Interviewer: The starting design is a 94-residue minibinder against an AraC family transcriptional regulator from Bacteroidales.

The target is: MESCRSEPLKFVCNKKIDINPKEYWEEIMQLTFLNNKCGYLSLTRLSYDEDIYFEYNDQIYFLYSNVNNIGFRLEDSVLTIEVDNPTKGNLPNTFIISIAQPFDNLDYILQVLFKKPAGNKCYH

The starting binder is: GLRRKIVFTIWIFRDGDRLIFKVQVIERRGDGDTTVERPVADSFDEVVDVISETTGDDVDLPVDLSGVELAVLNVVFVEDDDGEVTVLARFDRL

The predicted pose of the binder on its target:
């Protein structure tokens, strides 16, 4: 059986970044990246949980292990997310999200979502 | 081709004596326009109403909510260019 390494999932966010209102973040936080070709990548975390739920395009449902196995980095309008131990077999270890129009507090929103500062995890 | 595709993600979690429902609706139309909405639903009946009103299709979702602490319901509605409708649903207790 050929060993299949997942290539990075590359997503272009050129339409909108949507985040649910701050008054709901004490229950659930949802961040969605949209592109003009009708694609989306959505990240969800419950406030009392450490797992990040990923959903993209035609895949209805993803589940990650907790935030200690996830790192993120936002540099030059490119968001890189790296995952050591995904909970689903086909989930990529790396997501690369190109953002056409980042907004000023996106880095802060990401730190709240992942419950940690940017670049907290080192991957080889 | 597709006329429209709508993905419903419903987070269901317990707050004391009652369940909370948080609905996210992502809709894509054939012209490439994609939107995100978060309609309010205070019961599972209202979740079903949101899905039926959004799709224009009466949807039967026989899910068992007894004992739920945390769950996710995903419903995917696809209408092709011929008007043919496909509905897929998955319910996961977490």
């Amino acid at each position: 059986m050929e060993s299949c390494r997942s290539e990075p999932l590359k997503f272009v966010c050129n339409k909108k970044i949507d985040i649910n209102p701050k008054e709901y973040w004490e229950e659930i936080m949802q961040l969605t990246f949209l592109n003009n070709k009708c694609g989306y990548l959505s990240l969800t975390r419950l406030s009392y949980d450490e797992d990040i739920y990923f959903e993209y395009n035609d895949q209805i449902y993803f589940l990650y292990s907790n935030v200690n196995n996830i790192g993120f980095r936002l540099e030059d309008s490119v968001l890189t997310i790296e995952v050591d131990n995904p909970t689903k077999g086909n989930l990529p270890n790396t997501f690369i999200i190109s953002i056409a129009q980042p907004f000023d507090n996106l880095d802060y929103i990401l730190q709240v979502l992942f419950k940690k500062p940017a670049g907290n995890k080192c991957y080889h | 081709g597709l006329r429209r595709k709508i993905v419903f993600t419903i987070w269901i979690f317990r707050d004391g004596d009652r369940l909370i429902f948080k609905v996210q609706v992502i809709e894509r139309r054939g012209d490439g326009d994609t939107t995100v909405e978060r309609p309010v639903a205070d019961s599972f009946d209202e979740v079903v109403d949101v899905i039926s009103e959004t799709t224009g299709d009466d949807v039967d979702l026989p899910v068992d909510l007894s004992g739920v602490e945390l769950a996710v319901l995903n419903v995917v509605f696809v209408e092709d260019d011929d008007g043919e409708v496909t509905v897929l649903a998955r319910f996961d207790r977490l």

How does it sit?

Designer: Its strands lie across the target's strands. Binder Trp11 rests on target Ile28, Thr44 and Tyr53, while binder Lys22, Asp33 and Arg38 form salt bridges with target Glu27, Lys15 and Asp18, respectively. These structures, like every change in binding, are computed rather than measured.

Interviewer: Round one swaps binder Phe13 to Leu and Asn74 to Lys. Phe13 touches target Glu27 and Leu46, and Asn74 touches target Ile60. Should this pair be avoided?

Designer: No, it boosts predicted binding, and both swaps stay. Leu13 keeps target Leu46. Lys74 keeps target Ile60, hydrogen-bonds to Tyr40 and forms a salt bridge with Glu55. That charge pairing plausibly helps, though neither swap is isolated.

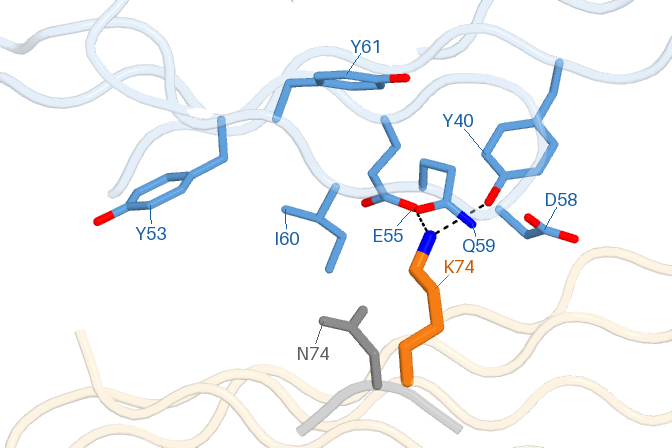
Binder Asn74 to Lys near target Tyr40, Glu55 and Ile60, with the old side chain gray, the new orange and target residues blue. Only one of the repeated predictions is pictured each time, with dashes for its possible hydrogen bonds; some don't hold up in repeat predictions, and the text doesn't count them.

Interviewer: Next come Arg38 to Trp and Arg90 to Leu. Arg38, in a loop, contacts target Asp18, Asn20 and Gln30; Arg90 leans on target Ile60. Do they undermine the best design so far?

Designer: Yes, predicted binding weakens, and no reliable pose emerges. Losing the salt bridge to target Asp18 may matter, but either swap could be responsible.

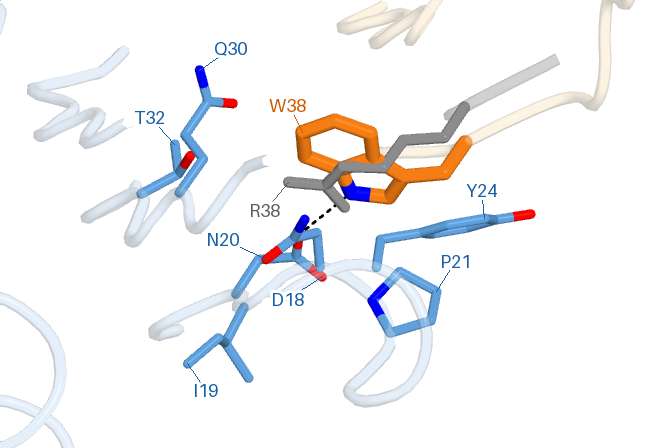
Binder Arg38 to Trp near target Asp18, Asn20 and Gln30.

Interviewer: Thr9 hydrogen-bonds to target Glu55, and Val36 sits against target Asp18 and Leu34. Is Thr9 to Arg with Val36 to Tyr beneficial?

Designer: No, it is predicted to be very detrimental. The pose is uncertain; the larger side chains may crowd the interface, singly or together.

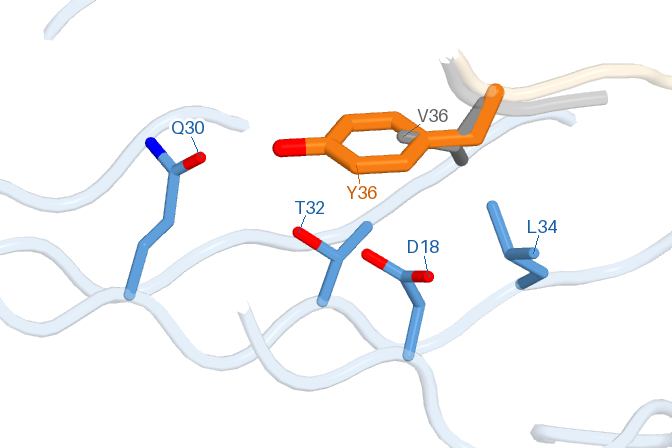
Binder Val36 to Tyr, overlaid on the earlier pose, near target Asp18 and Leu34.

Interviewer: Asp15, on the binder's first strand, has no lasting target contact. Is Asp15 to Glu tolerated without loss of affinity?

Designer: No, computed affinity falls, with no dependable pose. The charge is unchanged, and the contacts don't explain the loss.

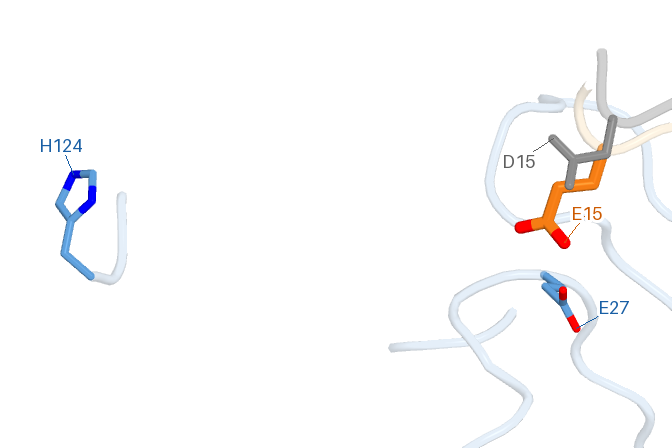
Binder Asp15 to Glu with target Glu27 and His124.

Interviewer: Leu70, on the fourth strand, meets target Leu46. Is complex formation favoured or disfavoured by Leu70 to Ile?

Designer: Disfavoured, in the prediction. The new contacts are unclear, but isoleucine branches closer to the backbone and may fit this hydrophobic spot less well.

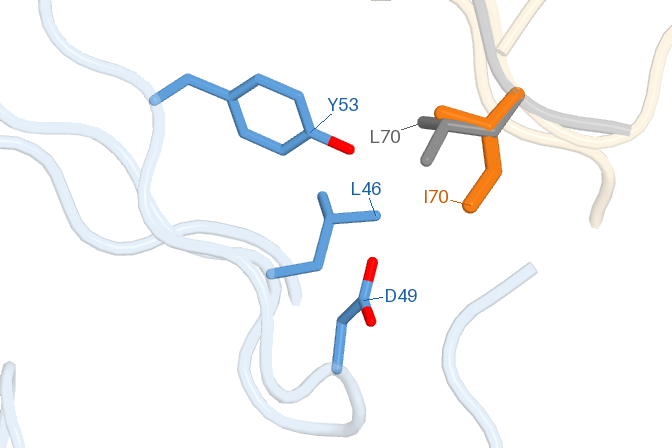
Binder Leu70 to Ile, overlaid on the earlier pose, near target Leu46 and Tyr53.

Interviewer: Back at Asp15, which lacks a steady partner, how would you categorise Asp15 to Tyr?

Designer: As reducing predicted affinity, with the placement unresolved. Both an acidic and an aromatic replacement fare worse, so aspartate may contribute something the contacts don't show.

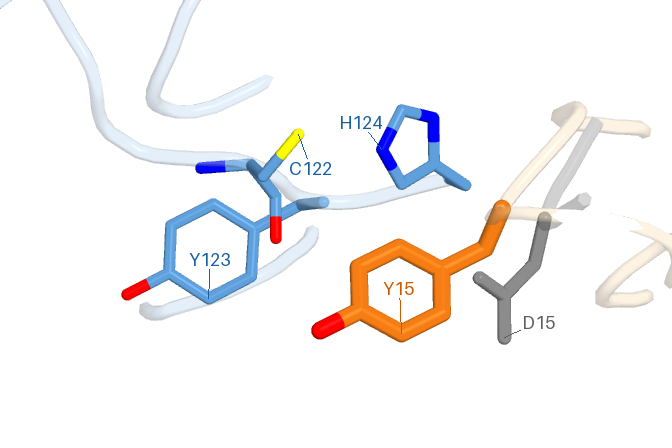
Binder Asp15 to Tyr, overlaid on the earlier pose, with target Cys122, Tyr123 and His124.

Interviewer: Trp11, on the first strand, covers target Ile28, Thr44 and Tyr53. Should Trp11 to Phe be avoided?

Designer: Yes, predicted binding drops sharply. There is no trustworthy pose, but the smaller ring probably cannot span the patch that tryptophan covers.

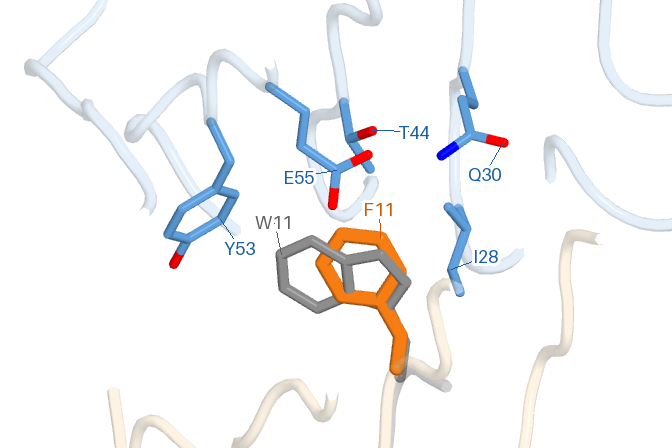
Binder Trp11 to Phe near target Ile28, Thr44 and Tyr53.

Interviewer: Round eight is Arg38 to Ser, where arginine pairs with target Asp18, touches Asn20 and hydrogen-bonds to Gln30. Does that undermine the design?

Designer: Yes, modelled binding weakens and the pose is uncertain. Serine, like tryptophan, lacks the positive charge, which suggests the salt bridge matters.

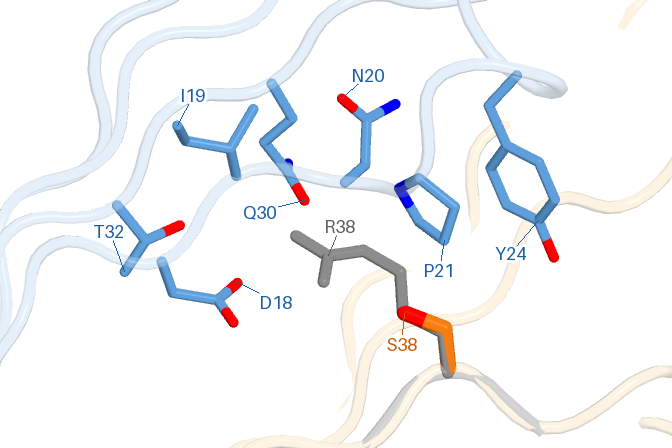
Binder Arg38 to Ser, overlaid on the earlier pose, near target Asp18, Asn20 and Gln30.

Interviewer: Now Asp15 to Ala with Asp33 to Glu. Only Asp33 has a steady partner, target Lys15. Can the pair be regarded as beneficial?

Designer: No, it is predicted to be detrimental. No clear pose emerges, and this round cannot separate the two swaps.

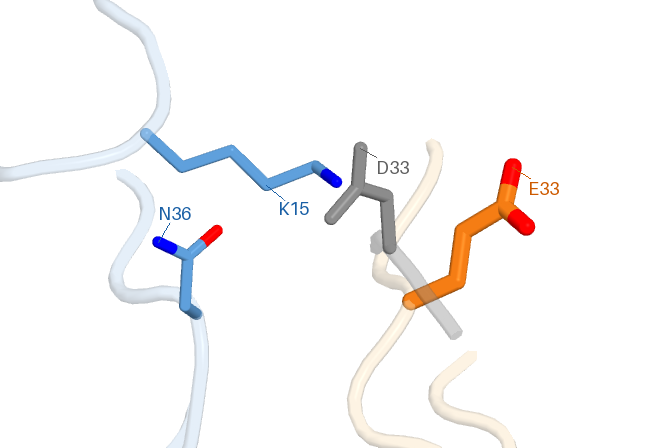
Binder Asp33 to Glu near target Lys15 and Asn36.

Interviewer: Is Asp33 to Glu tolerated alone, at that salt bridge with target Lys15?

Designer: No, expected affinity falls even without the alanine. The geometry is unresolved, but an extra methylene may misplace the charge.

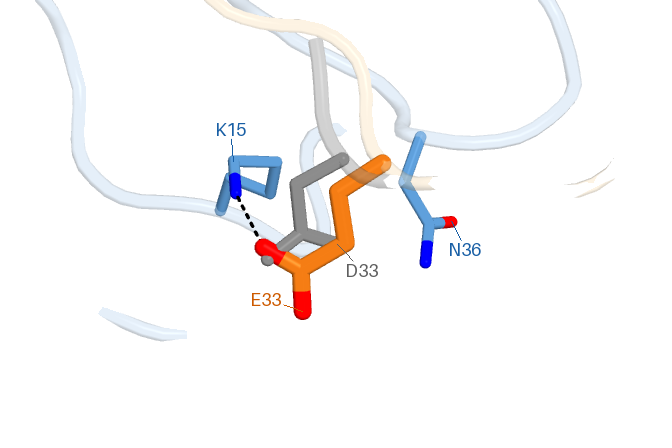
Binder Asp33 to Glu as a single swap, with target Lys15 and Asn36.

Interviewer: Gln24 hydrogen-bonds to target Gln30 and Thr32, while Lys74 engages target Tyr40, Glu55 and Ile60. Do Gln24 to Glu and Lys74 to Arg favour or disfavour the complex?

Designer: They are predicted to disfavour it, leaving the pose in doubt. Glutamate might be repelled by target Glu55, or arginine might fit less well than lysine.

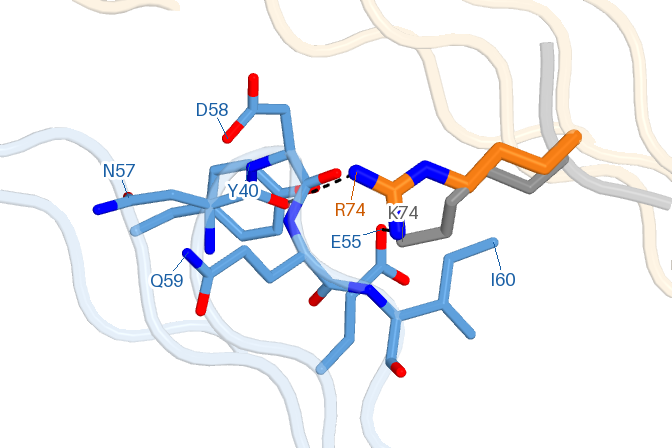
Binder Lys74 to Arg near target Tyr40, Glu55 and Ile60.

Interviewer: Arg28 lies against target Lys37 and hydrogen-bonds to its backbone; Gly32 grazes target Asn36. How would you categorise Arg28 to Glu with Gly32 to His?

Designer: Affinity-reducing, as modelled. Glu28 only brushes target Gly39 and His32 finds no steady partner, though binder Thr34 gains contact with target Lys15. Giving up the hold on that target loop for so little may explain it.

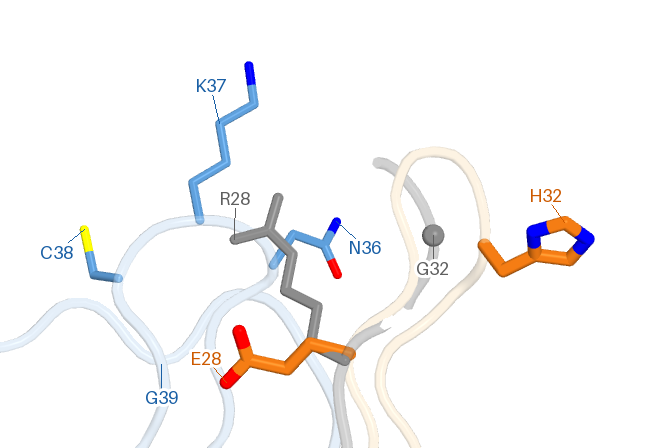
Binder Arg28 to Glu and Gly32 to His near target Asn36, Lys37 and Gly39.

Interviewer: Leu13 rests on target Leu46. Should Leu13 to His be avoided?

Designer: Yes, computed binding drops. The new contacts are uncertain, but polar histidine is probably a poorer neighbour for the target's leucine.

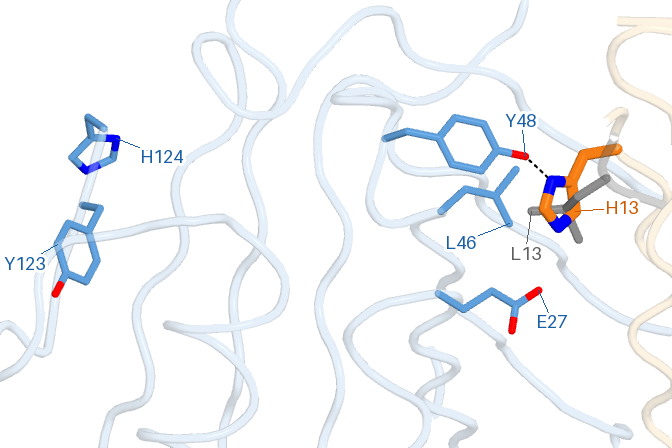
Binder Leu13 to His near target Glu27, Leu46 and Tyr48.

Interviewer: The best design so far still carries just the round-one swaps. Does Arg28 to Phe, replacing the second-strand residue that holds target Lys37, undermine it?

Designer: No, it builds on it, with a large predicted gain, and is kept. Phe28 nestles against target Leu34, Cys38, Gly39 and Tyr40, probably burying a largely nonpolar patch. Binder Gly32 and Thr34 also gain backbone hydrogen bonds to target Lys15 and Lys16, respectively, suggesting closer strand pairing, and binder Arg38 reaches target Pro21.

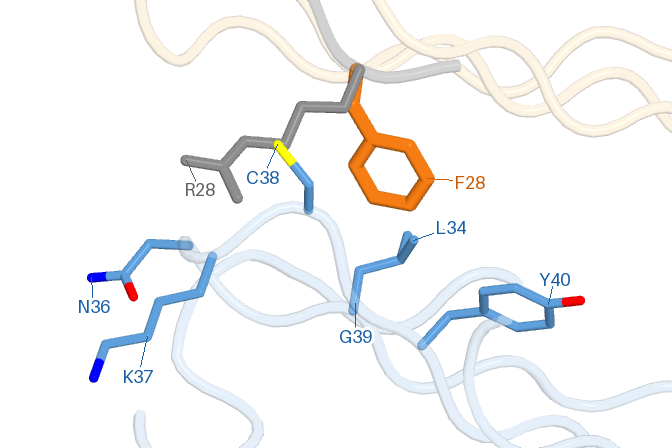
Binder Arg28 to Phe near target Leu34, Cys38, Gly39 and Tyr40.

Interviewer: On the second strand, Gln24 still hydrogen-bonds to target Gln30 and Thr32. Is Gln24 to Arg tolerated?

Designer: Yes, and predicted affinity even improves, so it stays. Arg24 lies against target Gln30, hydrogen-bonds to Thr32 and Ser42, and forms a salt bridge with Glu55. Its reach and charge seem to outweigh the contacts lost by binder Lys22 with target Tyr24 and Ile28, and by binder Arg38 with target Pro21.

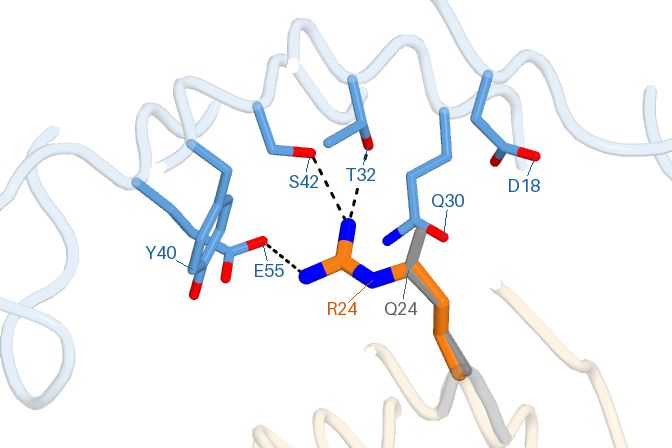
Binder Gln24 to Arg near target Gln30, Thr32, Ser42 and Glu55.

Interviewer: Consider Phe28 to Asn with Lys74 to Asn. Phe28 covers the patch around target Leu34, and Lys74 contacts target Tyr40, Glu55, Ile60 and the Gln59 backbone. Is that beneficial?

Designer: No, predicted binding is far worse. The binder shifts: Asn28 hydrogen-bonds to target Tyr53, and Asn74 meets target Ile28 and Gln30. Binder Leu2 and Lys5 lose target Cys38, and Arg24 loses its bond to target Thr32. Removing two anchors together probably lets it slide, though their shares are unknown.

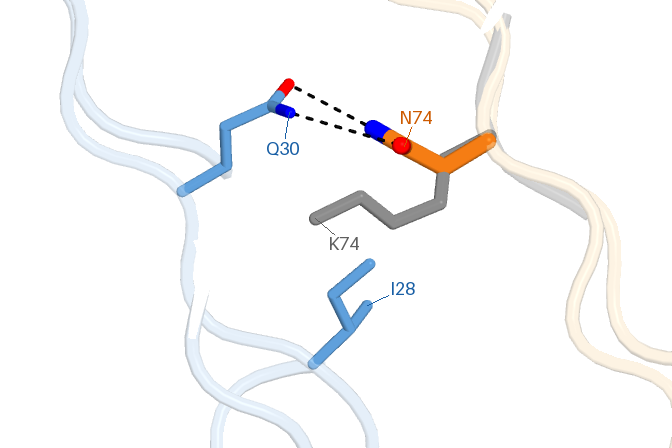
Binder Lys74 to Asn, with the old binder overlaid on the new pose, near target Ile28 and Gln30.

Interviewer: Which design is best overall?

Designer: The one combining Phe13 to Leu, Gln24 to Arg, Arg28 to Phe and Asn74 to Lys. It is predicted to bind far better than the start, with a confidently modelled interface.

Its sequence is: GLRRKIVFTIWILRDGDRLIFKVRVIEFRGDGDTTVERPVADSFDEVVDVISETTGDDVDLPVDLSGVELAVLKVVFVEDDDGEVTVLARFDRL

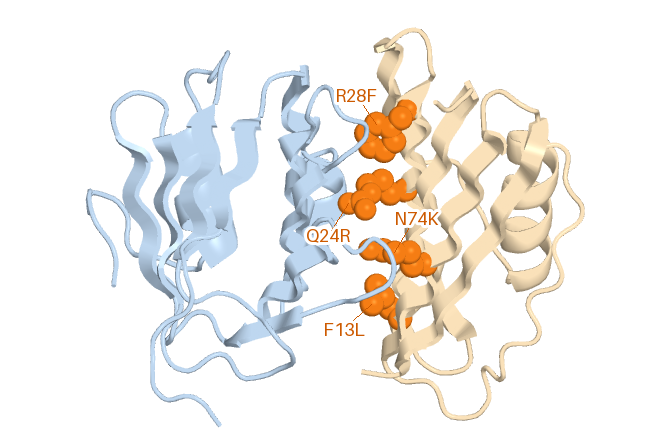
The final complex, with the target pale blue, the binder pale orange and side chains that differ from the start as orange spheres.

Interviewer: What does this target want from a binder?

Designer: The predictions favour two aromatic anchors: Trp11 over target Ile28, Thr44, Tyr53 and Phe62, and Phe28 by target Leu34 and Tyr40. They favour long, positive side chains facing the target's acids, with Arg24 and Lys74 at Glu55 and Arg38 at Asp18. Leucines at binder positions 13 and 70 suit target Leu46, and the short Asp33 suits target Lys15.

They argue against shrinking binder Trp11, removing the charge of Arg38, putting histidine at 13, or enlarging Thr9 and Val36 together. Even conservative swaps, such as isoleucine at 70 or glutamate at 15 or 33, carry a predicted cost.